# Designing a minibinder for a Bowmanella N-acetyltransferase

The target is an N-acetyltransferase from Bowmanella.

Target sequence: MSIILRAAKPQDAALLSSLALRAKAHWAYSADFMASVEAELTVSSAQLANSDWLCQVAICRGDIVGYALLDTKNPVRWILDAMFVEPKMMGHGVGRRLMAWVKTSMQQKQCLELLIASDPNAESFYLRMGAERIGETPSDSIAGRVLPLLRIKEAADAVE

Starting binder sequence: SLYGMEYVYKDEKDLERKAEEVLEFLGKKNPKSHKKFLEMLEDAMEYAKTKKEQKEQVRKAARFLRKNAPELSLEQVLTLADYMMYRIQKANQ

Predicted structure:
């Protein structure tokens, strides 16, 4: 299965927003929960045009099947704001390819640490990718909900 | 507020307090690097006007600390980098 990566274009915003909703809904969240998180799952064309945000899309047979969105406002401590994979493409290495892009980007830009406020259903994936749990953080969208807070440190041999 | 503040710090005061603790430690253990970091901070606050310049000054300071202040853990370097970014943004508001 051939997966091609490219930088997101501002015109992809609606497709990425729809993909995030489908991927999140895959985990059988209630309609009320999905309504509560819709705003945080929305990607805007302005966001994709802003150099503080790095976004990569994964393409299979001409279709966007996944994306990763990095908040790079702090140059040495990035946030993985979103990573979503089309449900039918889960288990085919899309997430691993996007995470490899994240790690390569961190090395190229001398970023020391990546923070991830993970959906509990995705935590095991990030741990397999080399993340470690460092605590919890409040959900932005749902009062009283806490998310696993994870980090990935840059490889030590990449620091100069 | 600064990016990452909610993930690592309760609020701006928490960042300031943690950064002051790291600066006090650095000042005792490595006065030369402490002085140089503060000079880099002041220069960036005064002269780094674009986002690109601000980010580059923060990267430069983090590299300097990693190389010249081995007493600092990675977390302490990140605390000072977070603090520098916060102070630069505040100076340019």
């Amino acid at each position: 299965m051939s997966i091609i990566l490219r930088a997101a274009k501002p015109q992809d915003a609606a497709l990425l927003s729809s993909l995030a909703l489908r991927a999140k809904a895959h985990w059988a969240y209630s309609a009320d929960f999905m309504a509560s998180v819709e705003a945080e799952l929305t990607v805007s064309s302005a966001q994709l045009a802003n150099s503080d945000w790095l976004c990569q899309v994964a393409i299979c047979r001409g279709d966007i099947v996944g994306y990763a969105l990095l908040d790079t406002k702090n140059p040495v401590r990035w946030i993985l704001d979103a990573m979503f994979v089309e449900p039918k493409m889960m288990g085919h290495g899309v997430g691993r390819r996007l995470m490899a892009w994240v790690k390569t980007s961190m090395q190229q830009k001398q970023c020391l640490e990546l923070l991830i406020a993970s959906d509990p259903n995705a935590e095991s994936f990030y741990l397999r990718m080399g993340a470690e749990r460092i605590g919890e953080t409040p959900s932005d969208s749902i009062a009283g909900r806490v998310l696993p807070l994870l980090r990935i440190k840059e490889a030590a041999d990449a620091v100069e | 507020s600064l990016y990452g503040m909610e993930y690592v710090y309760k609020d701006e005061k928490d960042l300031e307090r943690k950064a002051e603790e790291v600066l006090e430690f650095l000042g005792k253990k490595n006065p030369k690097s402490h002085k140089k970091f503060l000079e880099m901070l002041e220069d960036a606050m005064e002269y780094a006007k674009t986002k690109k310049e601000q980010k580059e000054q923060v990267r430069k300071a983090a590299r300097f600390l990693r190389k010249n202040a081995p007493e600092l853990s990675l977390e302490q370097v990140l605390t000072l980098a977070d603090y520098m970014m916060y102070r630069i943004q505040k100076a340019n508001q």

All structures and binding effects are computed rather than measured, and they may be mistaken.

## The binder's N-terminal loop and helices 3 and 4

Trial 1 pairs Y9E in the binder's N-terminal loop with R59W in helix 3. Once they are introduced, the design is predicted to be a weaker binder. Y9 only grazes target R77, and glutamate finds no lasting partner. W59 keeps the arginine's contacts with target P75 and the K109 backbone and adds target V76 and Q110. Binder S1 and L2 gain contacts, while binder Y7 loses target A117 and T137. Neither mutation can be blamed individually, and the starting design remains the parent sequence.

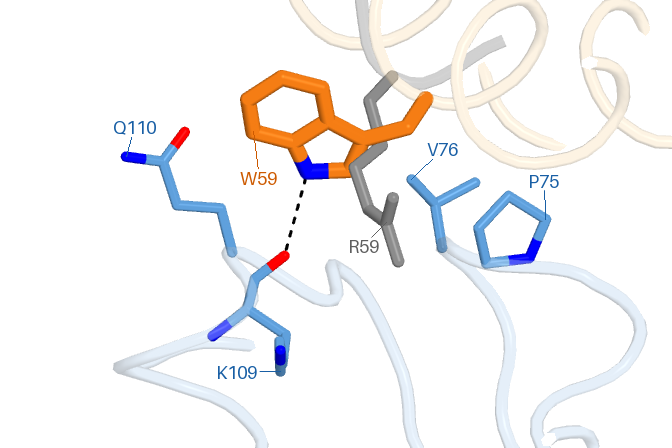
R59W beside target P75, V76, K109 and Q110, with the old side chain gray, the new one orange and target residues blue. The close-ups each come from a single predicted structure, whose polar contacts are dashed; the description keeps to bonds found in a majority of the models.

Trial 2 combines V8F in the loop with E75D in helix 4. Predicted binding after these mutations is about the same. Phenylalanine extends the valine's packing on target R77 to L115 and I134. The shorter aspartate loses the salt bridge to target R77, keeps the one to target R151 and stays near the like-charged target E113. A gain and a loss may cancel, and neither mutation is kept.

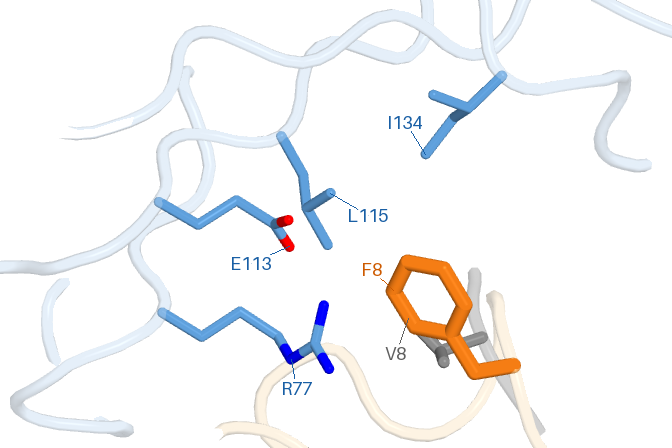
V8F with target R77, E113, L115 and I134.

For trial 3, V77E in helix 4, the takeaway is that predicted binding deteriorates. Both side chains make only marginal contact with target L112, but binder V8 loses its packing on target R77 and binder E75 its salt bridge to target R151. The effect appears indirect, perhaps through the seating of helix 4.

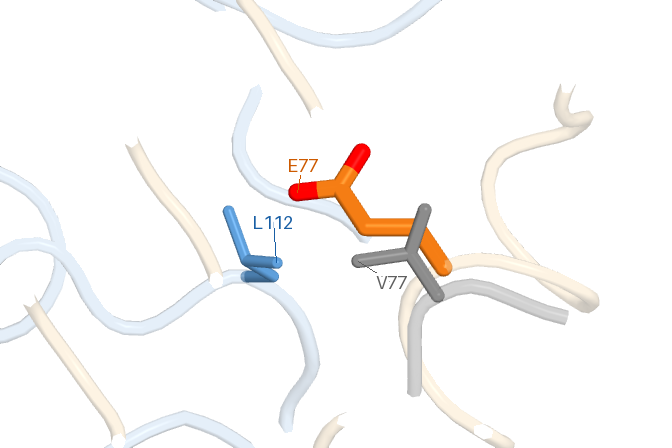
V77E near target L112.

Once trial 4 introduces Y3N in the loop and K51R in helix 3, the modelled binder is neither tighter nor weaker. Asparagine gives up the tyrosine's packing on target D71, K73 and I79, while arginine preserves the salt bridge to target D52. The aromatic ring seems dispensable, though the pairing could mask opposing effects. The parent sequence is unchanged.

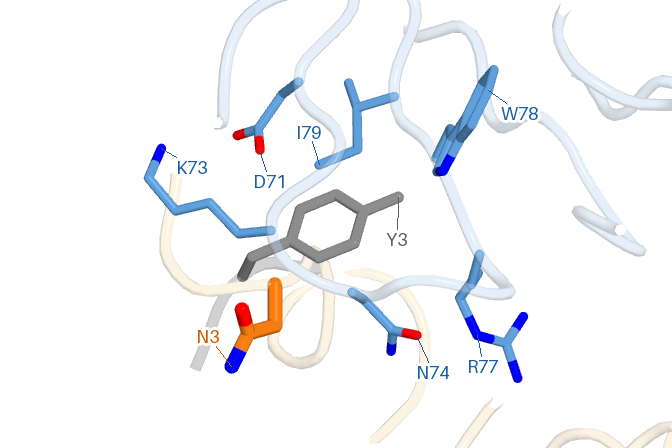
Y3N with target D71, K73, N74, R77 and I79.

## Helical contacts around target P75 and V76

Binding after L78K, in trial 5, is predicted to be much weaker. This helix 4 leucine lies against target V76, R77, L112 and E113. Lysine forms a salt bridge with target E113, but loses target V76 and brings its charge close to target R151. Binder L74 also loses target K153. The site probably suits a nonpolar side chain, and one ion pair may not repay the cost of confining a charge there.

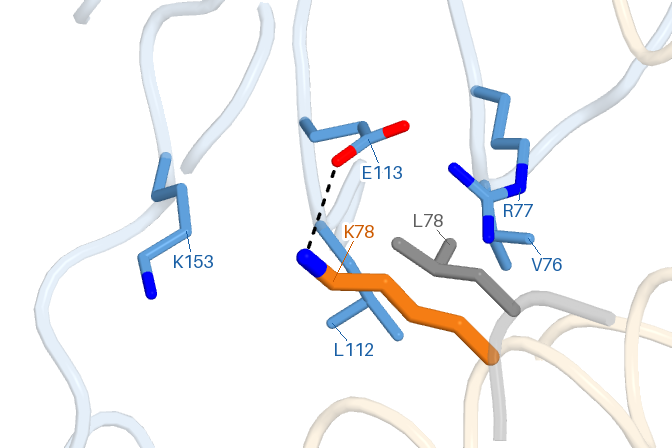
L78K among target V76, R77, L112 and E113.

Trial 6 combines K55Y in helix 3 with V77L in helix 4, and the takeaway is that predicted binding deteriorates sharply. K55 forms a salt bridge with target D52, hydrogen bonds to the target T72 backbone and packs on target K73 and P75. Tyrosine retains the packing but offers only neutral hydrogen bonds, to target D52 and the K73 backbone. L77, like valine, scarcely reaches target L112. The lost charge is a plausible cause, although this trial cannot separate the mutations.

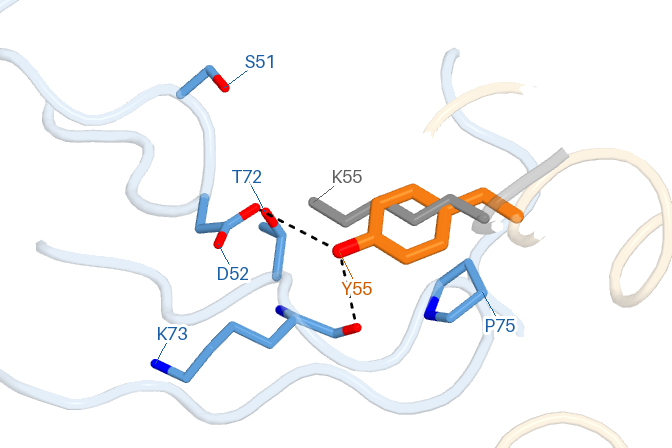
K55Y with target D52, T72, K73 and P75.

## The loop and its partners near target I79

Once Y3S is introduced in trial 7, the design is expected to bind neither more nor less tightly. Serine hydrogen bonds to target D71 and still touches target K73, but no longer packs on target I79. Together with trial 4, this suggests that position 3 does not need a large side chain. The mutation is not retained.

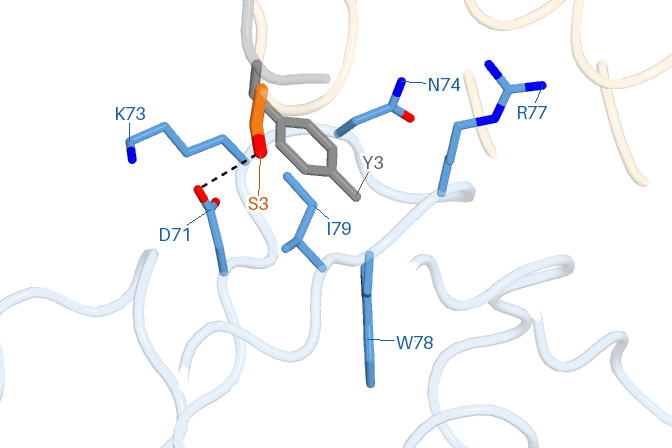
Y3S with target D71, K73 and I79.

In trial 8, computed binding after V8A is weaker. Valine packs on target R77, which alanine hardly reaches. Arginine presents a sizeable nonpolar stalk as well as a charge, and covering it probably takes more than a methyl group. The phenylalanine of trial 2, which keeps this contact, fits that reading.

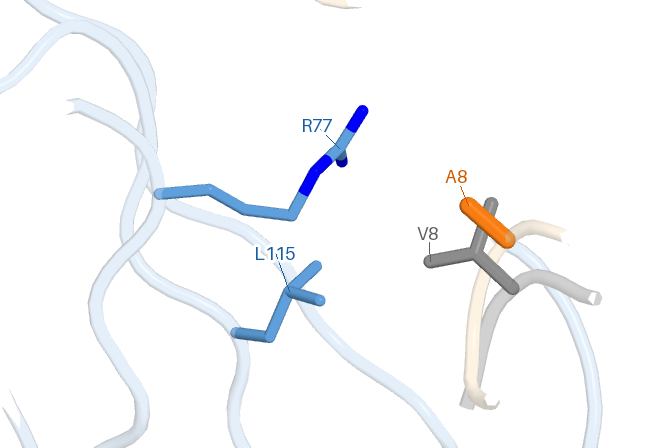
V8A with target R77 and L115.

Trial 9 pairs Y7L in the loop with M85L in helix 4. The takeaway is that predicted binding improves. L7 loses target A117 but keeps target I79, L115, T137 and L149, a largely nonpolar patch well suited to leucine. L85 packs on target N74, whereas methionine only brushes target K73 and P75. Either mutation could account for the gain, and both enter the parent sequence.

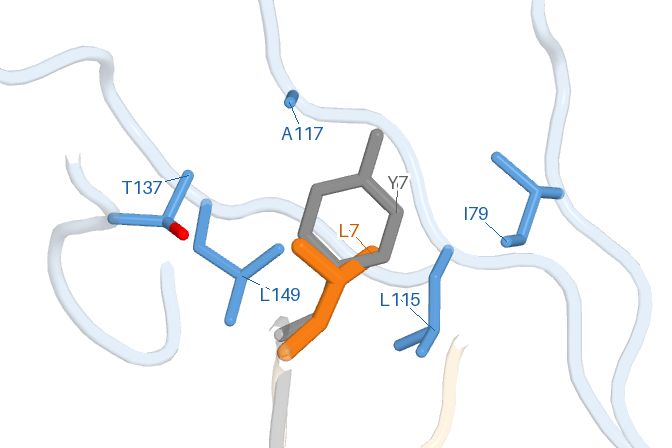
Y7L against target I79, L115, A117, T137 and L149.

## Helices 3 and 4 along target T72 to V76

Once R59T is introduced in trial 10, the design is predicted to be a tighter binder. Threonine gives up the arginine's packing on target P75 and its hydrogen bond to the target K109 backbone, leaving only light contacts, while binder R63 now packs on target Q110. The contacts do not readily explain the gain. A compact residue may let helix 3 settle more comfortably, which is compatible with the result for the bulky tryptophan in trial 1. R59T joins the parent sequence.

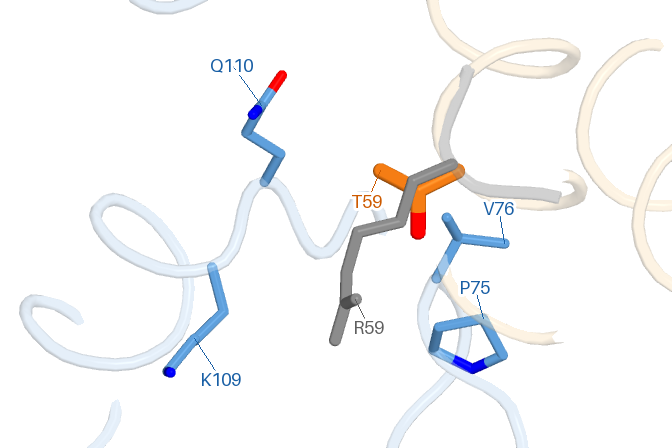
R59T with target P75, V76, K109 and Q110.

Binding after L85P, in trial 11, is modelled as weaker. The leucine's packing on target N74 disappears, and proline makes no consistent contact. Proline also lacks the backbone amide hydrogen that a helix needs, so it may distort helix 4. New packing of binder A62 on target V76 and binder R66 on target L112 does not compensate.

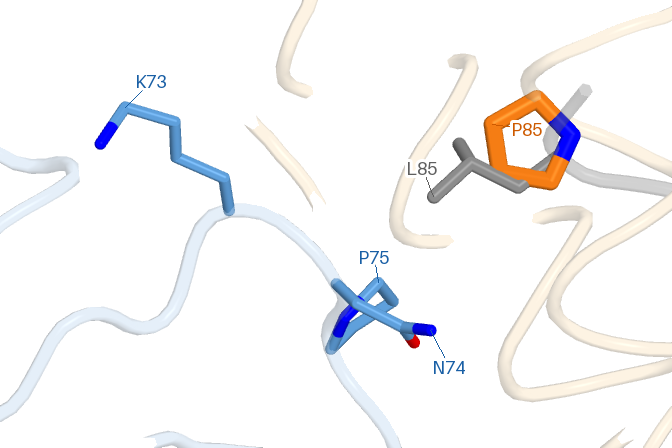
L85P near target K73, N74 and P75.

For trial 12, K55E and R63S in helix 3, the takeaway is that predicted binding deteriorates. Glutamate replaces the salt bridge to target D52 with a pairing of like charges and loses target T72 and K73. Serine exchanges the arginine's packing on target Q110 for a hydrogen bond. Repulsion at position 55 is the likelier cause, but it is not isolated here.

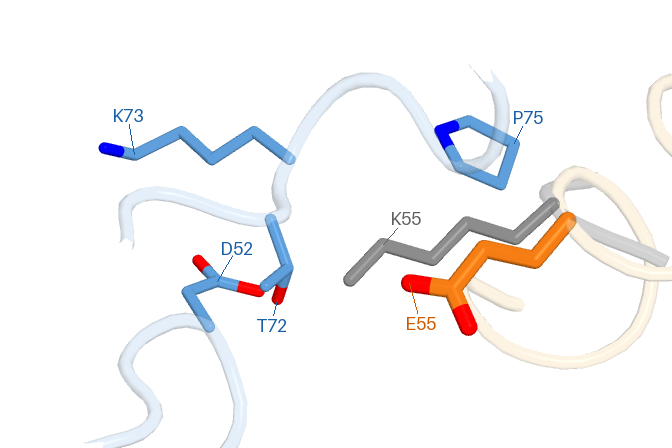
K55E with target D52, T72, K73 and P75.

Once trial 13 introduces V77H, the design is predicted to be a much weaker binder. Histidine has as little contact with target L112 as valine does, yet binder E75 loses its salt bridge to target R77 and binder R63 loses target Q110. Direct contacts again explain little. Every replacement tried at position 77 is larger than valine, so the constraint may be space within the binder's own fold.

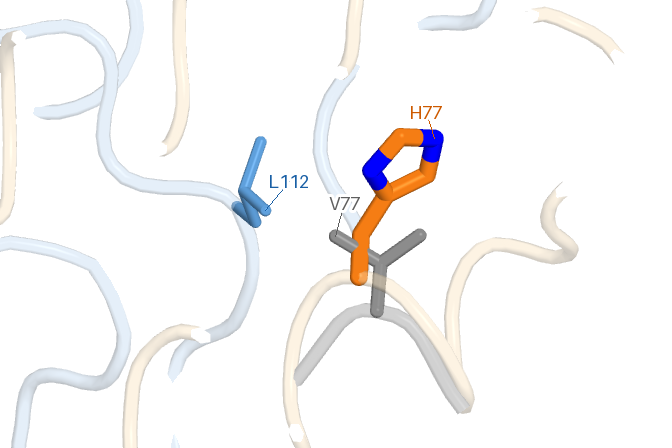
V77H near target L112.

Trial 14 makes K55Y on its own, and predicted binding after this mutation is much weaker. Tyrosine still packs on target K73 and P75, but the salt bridge to target D52 is gone and the backbone hydrogen bond moves from target T72 to K73. Packing thus seems a poor substitute for the lysine's polar contacts. K55Y could by itself explain trial 6, leaving the effect of V77L unknown.

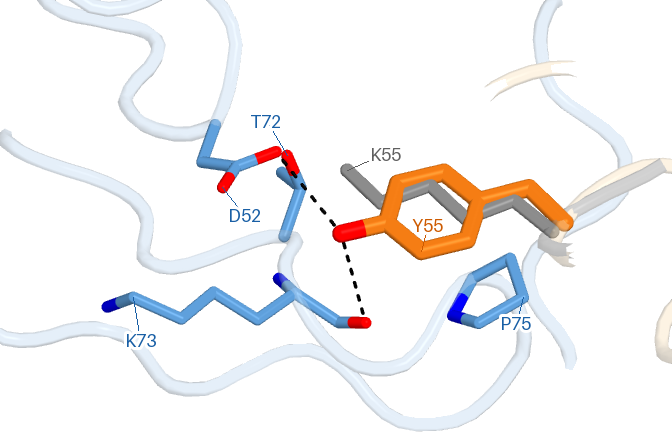
K55Y beside target D52, T72, K73 and P75.

Trial 15 combines K55R with L74V in helix 4, and the takeaway is that computed binding deteriorates. Arginine keeps the salt bridge to target D52, but shifts the backbone hydrogen bond to target K73 and stops packing on that residue. Valine largely loses the leucine's contacts with target L112 and K153. Salt bridges from binder R66 to target E154 and from binder E75 to target R77 also disappear. Either the lysine's exact geometry or the leucine's reach may matter.

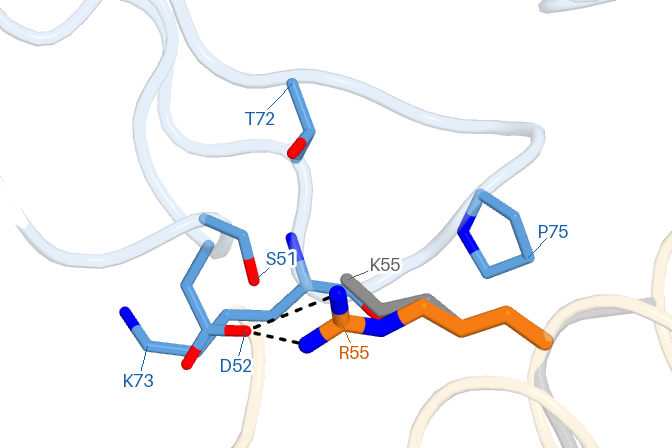
K55R with target D52, T72, K73 and P75.

## The surface around target N74, V76 and R77

Once trial 16 introduces A62L in helix 3 and D82M in helix 4, the design is predicted to be a far weaker binder. In the parent sequence, A62 lightly touches target V76 and L112, while D82 hydrogen bonds to target N74 and forms a salt bridge with target R77. The mutant cannot be placed reliably on the target, so its contacts are unknown. Crowding by either larger side chain is one possibility.

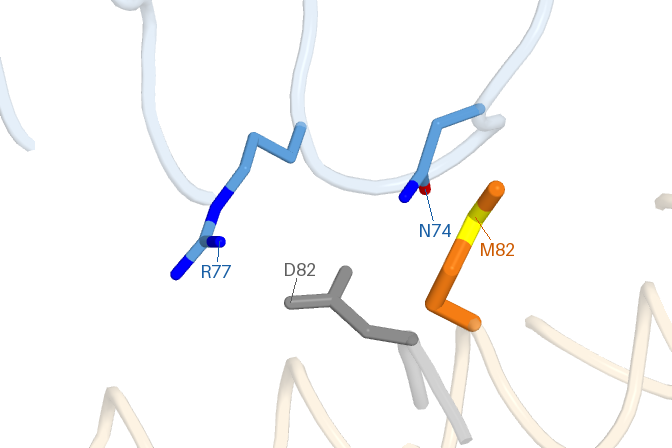
D82M with target N74 and R77.

Binding after D82A, in trial 17, is predicted to be stronger. Alanine gives up both polar interactions and only skims target N74, and binder E75 loses its salt bridge to target R151. Meanwhile, binder A62 packs on target V76 and binder R66 on target L112. The aspartate's bonds may not repay the cost of stripping water from its charge, and a small, helix-favoring residue may allow a closer fit. Loss of the aspartate alone is therefore unlikely to explain trial 16. D82A is retained.

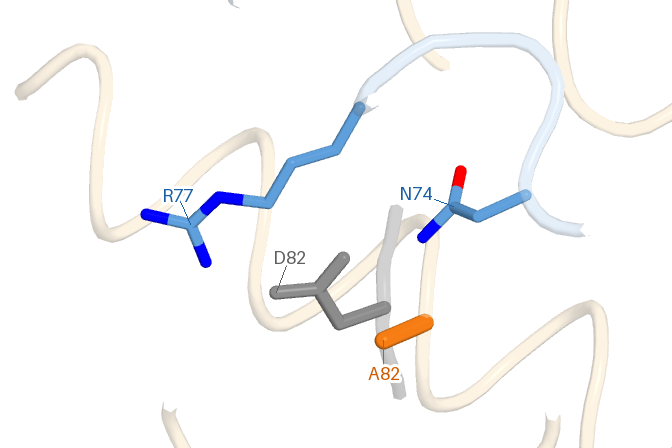
D82A with target N74 and R77.

## The resulting interface

The best design carries Y7L, R59T, D82A and M85L. It is predicted to bind far better than the starting design, and its interface is modelled with confidence.

Final binder sequence: SLYGMELVYKDEKDLERKAEEVLEFLGKKNPKSHKKFLEMLEDAMEYAKTKKEQKEQVTKAARFLRKNAPELSLEQVLTLAAYMLYRIQKANQ

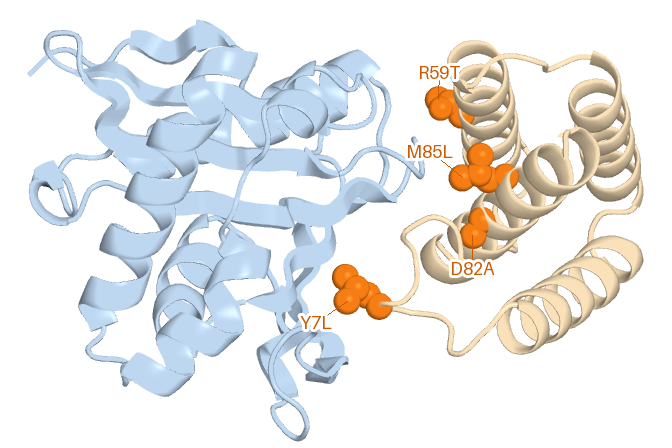
The whole final complex, with the target pale blue, the binder pale orange and side chains that differ from the start as orange spheres.

The predictions favor lysine at binder position 55, where it links target D52, the T72 backbone, K73 and P75. Binder K51 also pairs with target D52, and arginine appears tolerated in its place. In the final model, binder R63 and R66 form salt bridges with target E154, and binder E75 with target R77.

The favored packing comes mostly from mid-sized nonpolar side chains. Binder L78 covers target V76, R77, L112 and E113, while binder L74 reaches target L112 and K153. Binder V58 rests on target P75, and binder L85 on target N74. In the loop, binder L7 meets target I79, L115 and T137, and position 8 appears to need at least the bulk of valine against target R77. Position 3 is permissive.

Compact residues are favored at binder positions 59 and 82, even at the expense of polar bonds. Binder T59 and A62 both end up against target V76, and valine is best kept at binder position 77 despite its minimal contact.

The predictions argue against tyrosine, and probably an acidic residue, at position 55. They also disfavor lysine at 78, glutamate or histidine at 77, alanine at 8, proline at 85, and enlarging 62 and 82 together. On this target, an added salt bridge does not by itself signal better predicted binding.